# A miniature binder on the sheet edge of the acetolactate synthase small subunit

An arginine with glutamates for neighbours marked this site on the small subunit of bacterial acetolactate synthase. Beside it lay an open strand edge and a hydrophobic helix face. Every structure and outcome here was computed, and none was confirmed by experiment.

Target: MRRILSVLLENESGALSRVVGLFSQRAFNIESLTVAPTDDPTLSRMTIEAYGDEQVLEQIEKQLHKLVDVFKVISLSDCEHVEREVMLVKVRAQGSSRDELKRLAEIFRGQIVDVTTKSYTIQLVGTKDKLDAFVKALKEESSLIEIVRSGLISLSRGEKNCL

Starting binder, 69 residues: GRRRRLRPVRYRRTVEDDDGRFHSYIIDAIFDDDGLVVYPSLSVRSNDLAFILEALALYIALLERLPRR

Backbone model:
């Protein structure tokens, strides 16, 4: 079972240290974690993508709710939502592979953001599955030099918060 | 005028495991001559808890360097 948790917490080291303590004590599968300040600089939003049994995931959510510096925990997986992550991938692009890699980037609607005589750097924004498929396709055409992927960000759809 | 020179800094690490899976984190911070200017952001793509905790520890260490005010 997959769960996307959106956590609103104080933007300070003490709050995050308590979250680290929680993660260190639990056996659960995180795939992605992002933290960024909100429009209120004293508040940060943490987005967690987690996998596990329903019971394990409910335990994690309940434990997060109990932390004193945590103001809100929302399961975005339980509502209509959008999710995105960003990838930058540098791939070897020499000879005929340059045309094939350009075609792949266009098919996936990625953007070539840097070009050298021997490489392309490609930006792709999308869902985890789309990005995973792109990486697989790139590896069939050439070798990867470097890859950086963001954690997931996510919001509920529509006008109301998923509260 | 010609004033504060903002210096964006990115801390990042990417490793590939034996299954061909990439583990990445990025921390973005902005400094000036007086130190860290804004709260940094953190982004992690990994299913390795030790890797995630490493990223969080670095992020927390940066937050502890902010002036108290």

The binder's third strand paired with the target's E31 to V35, while its helix covered target L16, V20 and I30. Each step mutated the current lead, initially this starting binder.

## The paired strand

The first step was L42->I/R45->N. Binder L42 lay against target L33 and V35, and R45 formed salt bridges with target E49 and E85 while resting on that arginine, R149. The variant was predicted to engage the target about as strongly as the current lead, which stayed. I42 kept V35, and N45 hydrogen-bonded to E85 and the backbone of target S150, perhaps offsetting the lost salt bridges.

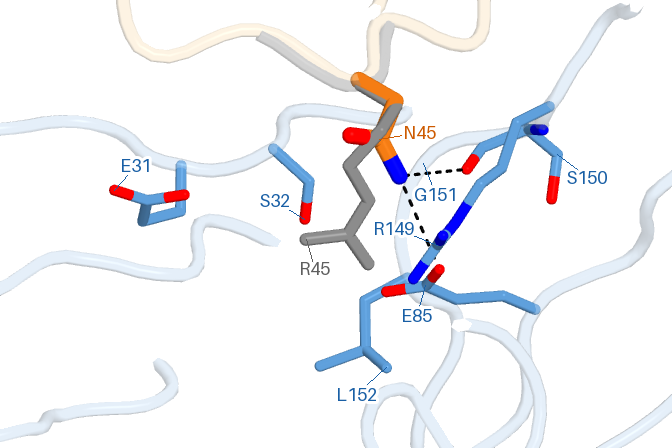
R45->N near target E85, R149 and S150, with the old side chain gray, the new one orange and target residues blue. These views use one predicted model apiece and draw its polar contacts as dashes; the description keeps to bonds found in a majority of the models.

Next came Y39->H/S46->R. Binder Y39 touched target N11, P37 and P41, and S46 paired its backbone with target E31. Predicted binding fell far below the current lead's. The model could not place this binder reliably, so the contacts offered no explanation.

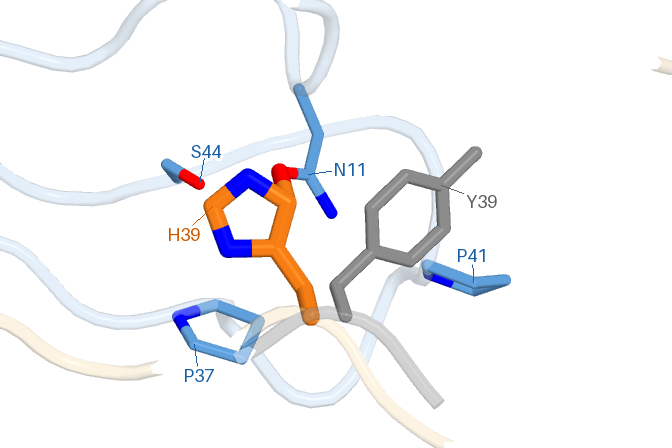
Y39->H with target N11, P37 and P41.

Y39->F/L63->P changed the same tyrosine and a helix leucine that rested on target S13. The computed comparison with the current lead came out level, and the lead stayed. F39 touched only target N11, and P63 made no lasting contact. Proline usually disrupts a helix, but may have been tolerable so near its end.

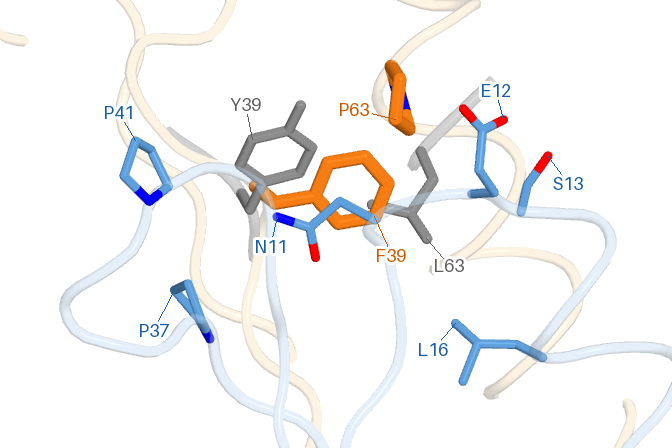
Y39->F/L63->P with target N11, S13 and P37.

L42->F/R45->F revisited the binder leucine on target L33 and V35 and the salt-bridging arginine. This variant was predicted to bind far less avidly than the current lead. F42 reached target L16 and L33 while binder Y59 lost V35, suggesting crowding. F45 lay against target E85, K128 and R149, with no polar group to offer them.

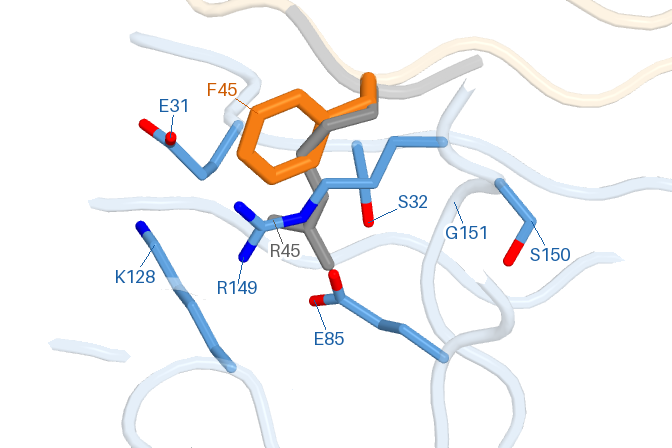
R45->F among target E85, K128 and R149.

L42->S/L53->T altered that leucine again, along with a helix leucine that grazed target V20 and S24. The prediction marked it as probably a much worse binder than the current lead. S42 kept only its backbone bond to target V35, and T53 just brushed S24. A hydroxyl in hydrophobic surroundings could be costly, as could threonine in a helix.

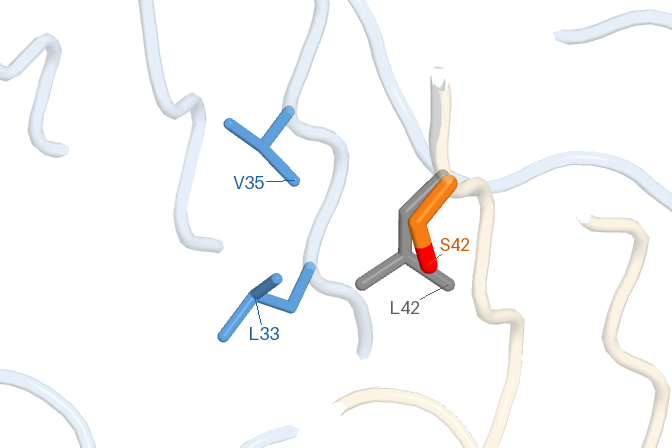
L42->S beside target L33 and V35.

L42->A/V44->I combined another change to the leucine over target L33 and V35 with one at binder V44, whose backbone bonded to target S32 and L33. The variant was predicted to engage more strongly and became the current lead. The strand pairing held, and I44 now packed against L33, which A42 had left. The hydrophobic bulk may fit better at 44, though neither mutation was tested alone.

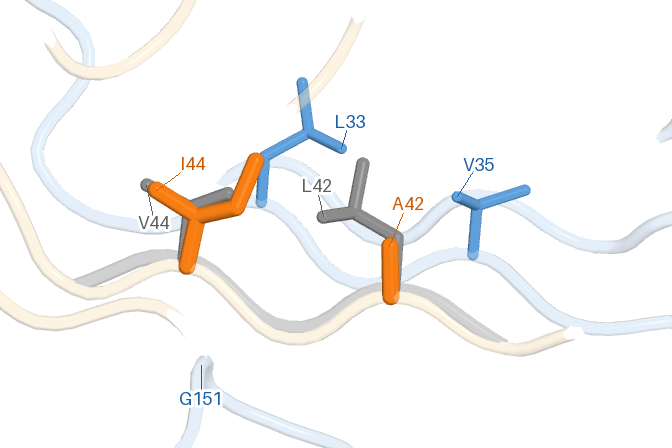
L42->A/V44->I over target L33 and V35.

## The second strand and the helix face

In F22->Y/E64->R, the binder's original phenylalanine sat on target I147 and its glutamate touched target S13. The computed result was a large loss relative to the current lead. Y22 still met I147, while R64 made no consistent contact. The added hydroxyl or the reversed charge could have been responsible, but the contacts explained little.

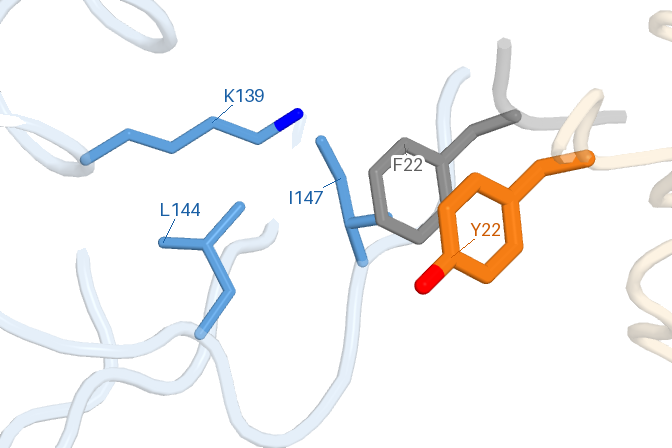
F22->Y near target K139, L144 and I147.

L56->W/Y59->I changed the middle of the binder's helix, where L56 covered target V20 and L33, and Y59 covered L16 and V35. Against the current lead, the prediction was far worse. W56 additionally reached target I30, but I59 lost V35, and binder I60 came away from target S13, L16 and S17. The bulky indole may have propped the helix off the surface.

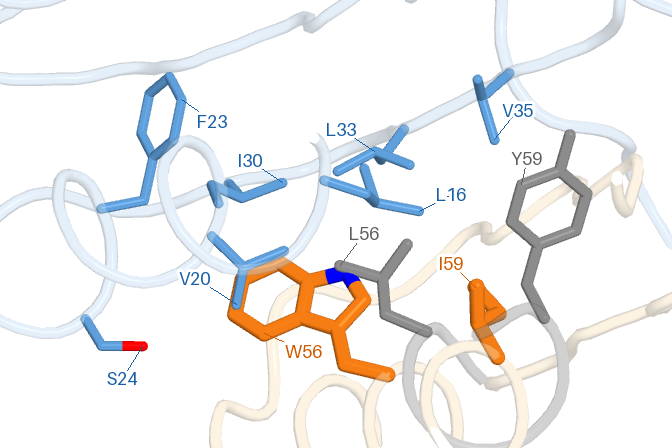
L56->W/Y59->I facing target L16, V20, I30, L33 and V35.

## The flanks of the sheet

P40->F/N47->S concerned the ends of the paired strand, where binder P40 skimmed target A36 and P37, and N47 skimmed I30 and E31. The variant was expected to bind less avidly than the current lead. Both new side chains remained marginal, and binder L63 replaced L66 against target N11. These small shifts gave no clear reason for the loss.

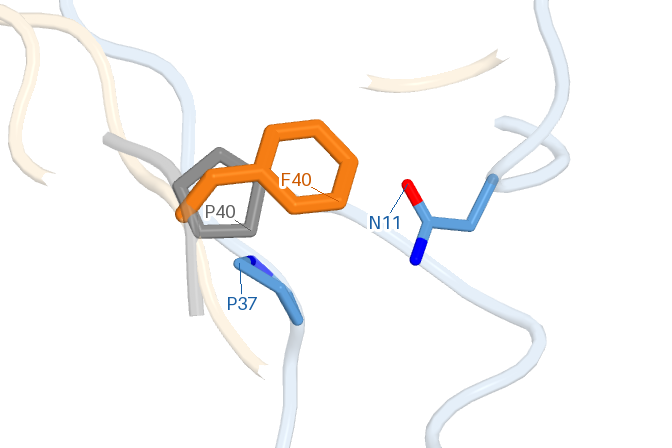
P40->F near target N11 and P37.

R12->L/R45->Y replaced binder R12, which had no stable contact in this lead, and the arginine bridging to target E49 and E85. The model rated it a probably weaker binder than the current lead. L12 found target V148, but Y45 kept only R149, losing the salt bridges and a hydrogen bond to the backbone of target E31. The new hydrophobic contact apparently did not compensate.

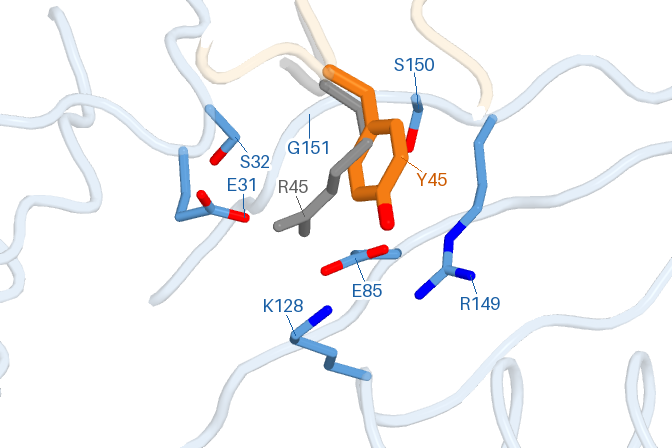
R45->Y near target E31, E85 and R149.

F22->I/S24->Q altered the binder's ring on target I147 and a serine that only brushed target V148 and R149. Predicted engagement was much weaker than the current lead's. Q24 packed against V148 and hydrogen-bonded to the R149 backbone, but I22 lost hold of the target, and binder R45 lost its bond to target E31. Isoleucine may have lacked the ring's reach.

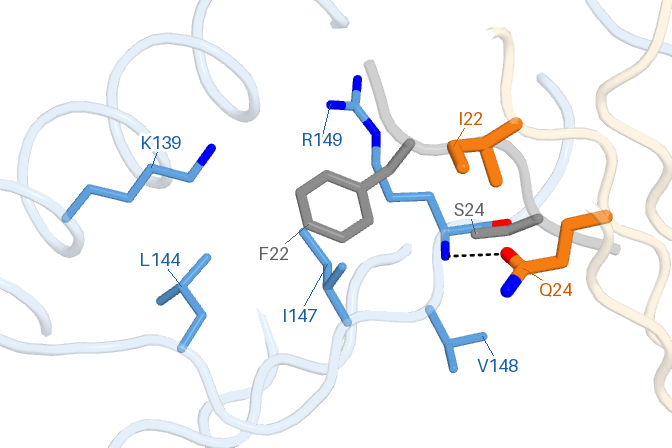
F22->I/S24->Q along target I147, V148 and R149.

Y39->R/L49->A involved light contacts, binder Y39 with target P37 and binder L49 with target F23 and S24. The predicted result was a loss relative to the current lead. Yet R39 packed against P37, A49 met target F28, and salt bridges formed from binder R12 and E16 to target E146 and K139, respectively. The contacts did not account for this outcome.

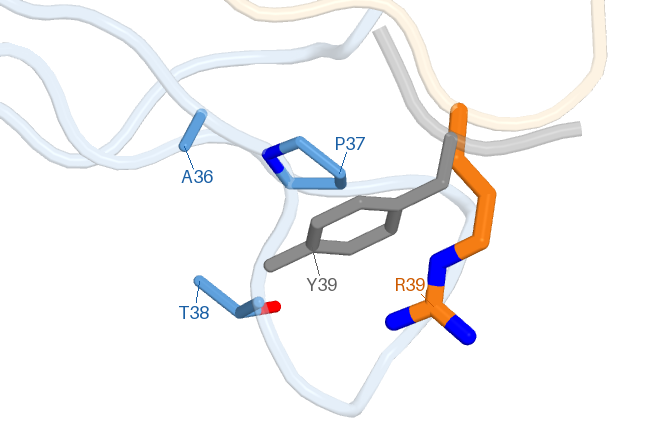
Y39->R beside target A36, P37 and T38.

P40->A/N47->D returned to the binder proline near target A36 and P37 and the asparagine near target I30 and E31. The computed comparison favored the variant, which became the current lead. A40 stayed marginal, D47 brought a like charge close to E31, and binder R12 regained its salt bridge with target E146. Removing proline may have relaxed the strand, although the earlier variant with F40 had lost ground, so the cause remained uncertain.

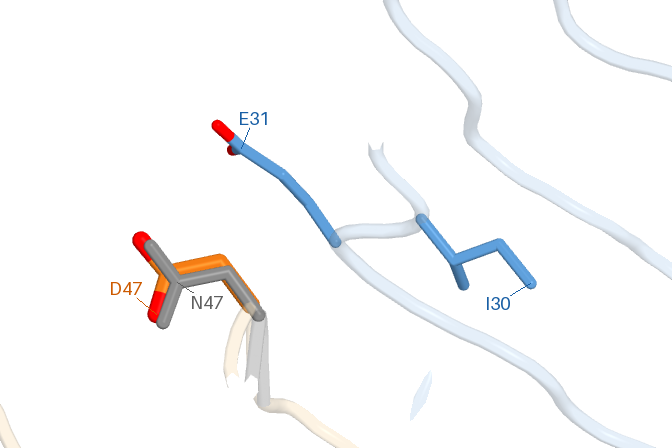
N47->D next to target I30 and E31.

F22->L/R45->V replaced the binder's ring, now lying across target K139, L144 and I147, and the arginine paired with target E49 and E85. The variant was predicted to bind less avidly than the current lead. L22 reached only I147, V45 touched target R149 and S150 without polar bonds, and binder I44 lost its bond to target S32. Both reduced packing and lost charge pairing plausibly contributed.

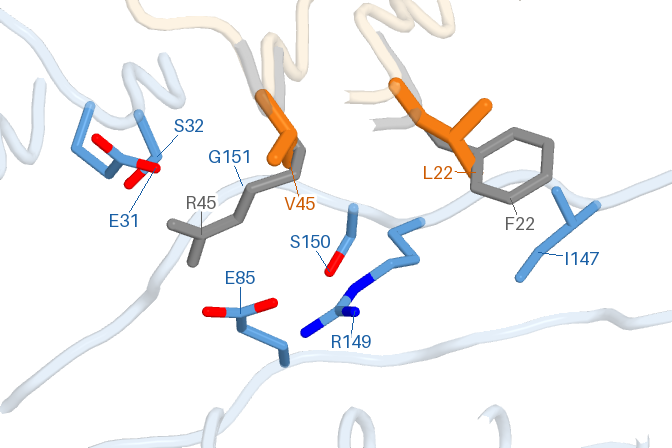
F22->L/R45->V with target E85, I147, R149 and S150.

## The loops and the helix margins

D18->A/F51->V changed a loop residue and a helix residue of the binder, neither in regular contact with the target. The prediction was a probably neutral change, and the current lead stayed. The replacements also stayed clear of the target, which likely explained the tie.

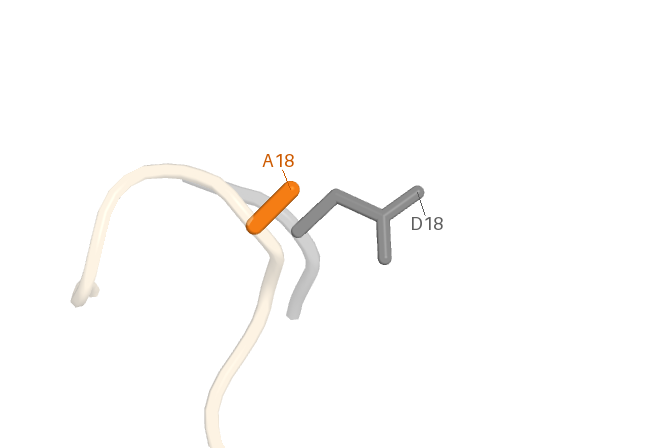
D18->A, with no target residue near enough to draw.

L49->M/P67->R likewise altered binder residues that had no persistent target contact in this lead. Modelled engagement matched that of the current lead, which was kept. M49 reached target I30 to no evident benefit, and R67 found no partner.

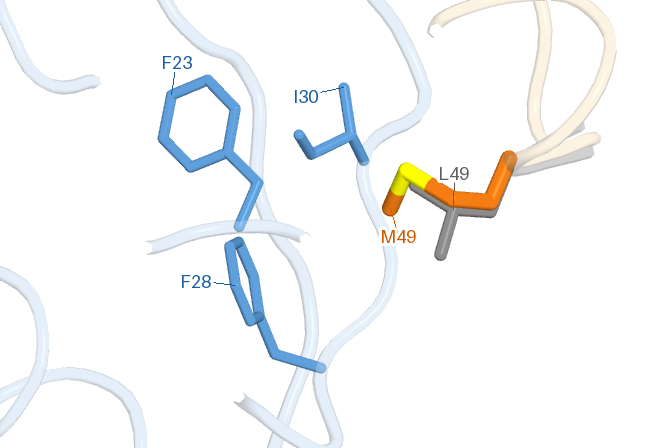
L49->M near target F23, F28 and I30.

R3->G/A61->R changed the binder's N-terminal loop and its helix, again at residues without lasting target contacts. The computed result was parity, leaving the current lead in place. Neither new residue engaged the target. The bonds from binder R12 to target E146 and from binder I44 to target S32 dropped out, suggesting that they were not decisive.

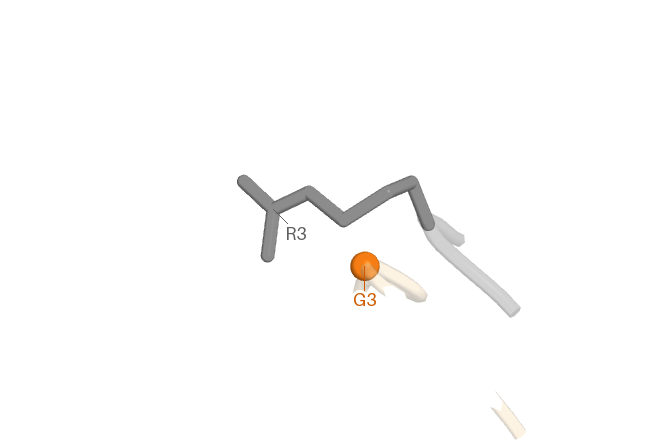
R3->G, with no target residue close enough to show.

## The complex as a whole

The best design carried P40->A/L42->A/V44->I/N47->D. It was predicted to bind far better than the starting binder, with a confidently modelled interface.

Final binder: GRRRRLRPVRYRRTVEDDDGRFHSYIIDAIFDDDGLVVYASASIRSDDLAFILEALALYIALLERLPRR

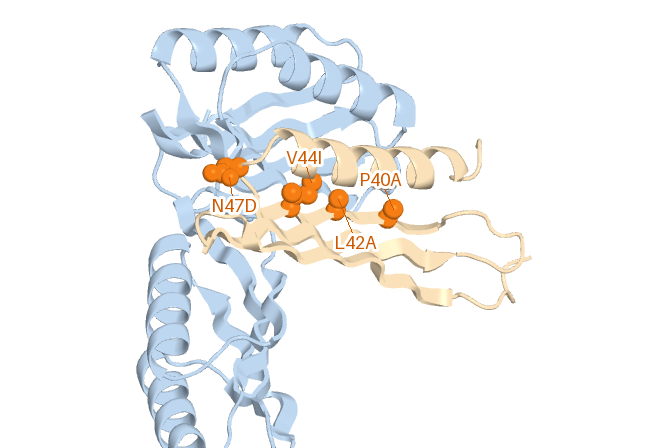
The final complex, with the target pale blue, the binder pale orange and the side chains that differ from the start as orange spheres.

Because mutations came in pairs, preferences at single positions are inferences. The predictions favored a strand whose backbone at binder positions 42, 44 and 46 paired with target V35, L33 and E31, with alanine at 42 accompanied by isoleucine at 44 over L33. Variants with serine or phenylalanine at 42 fared much worse.

At binder position 45, they favored a side chain able to bond with the target's glutamates. Arginine served despite nearby target R149, and asparagine was tolerated, whereas every variant with an aromatic residue or valine there lost ground. They also favored phenylalanine at binder position 22, over target L144 and I147, and a helix presenting L56, Y59 and I60 to the target's patch of L16, V20, L33 and V35.

The changes to avoid, on these predictions, were replacing that phenylalanine, crowding the helix face and stripping polar groups from position 45. Positions away from the target tolerated change, and added contacts alone were no reliable sign of better predicted binding.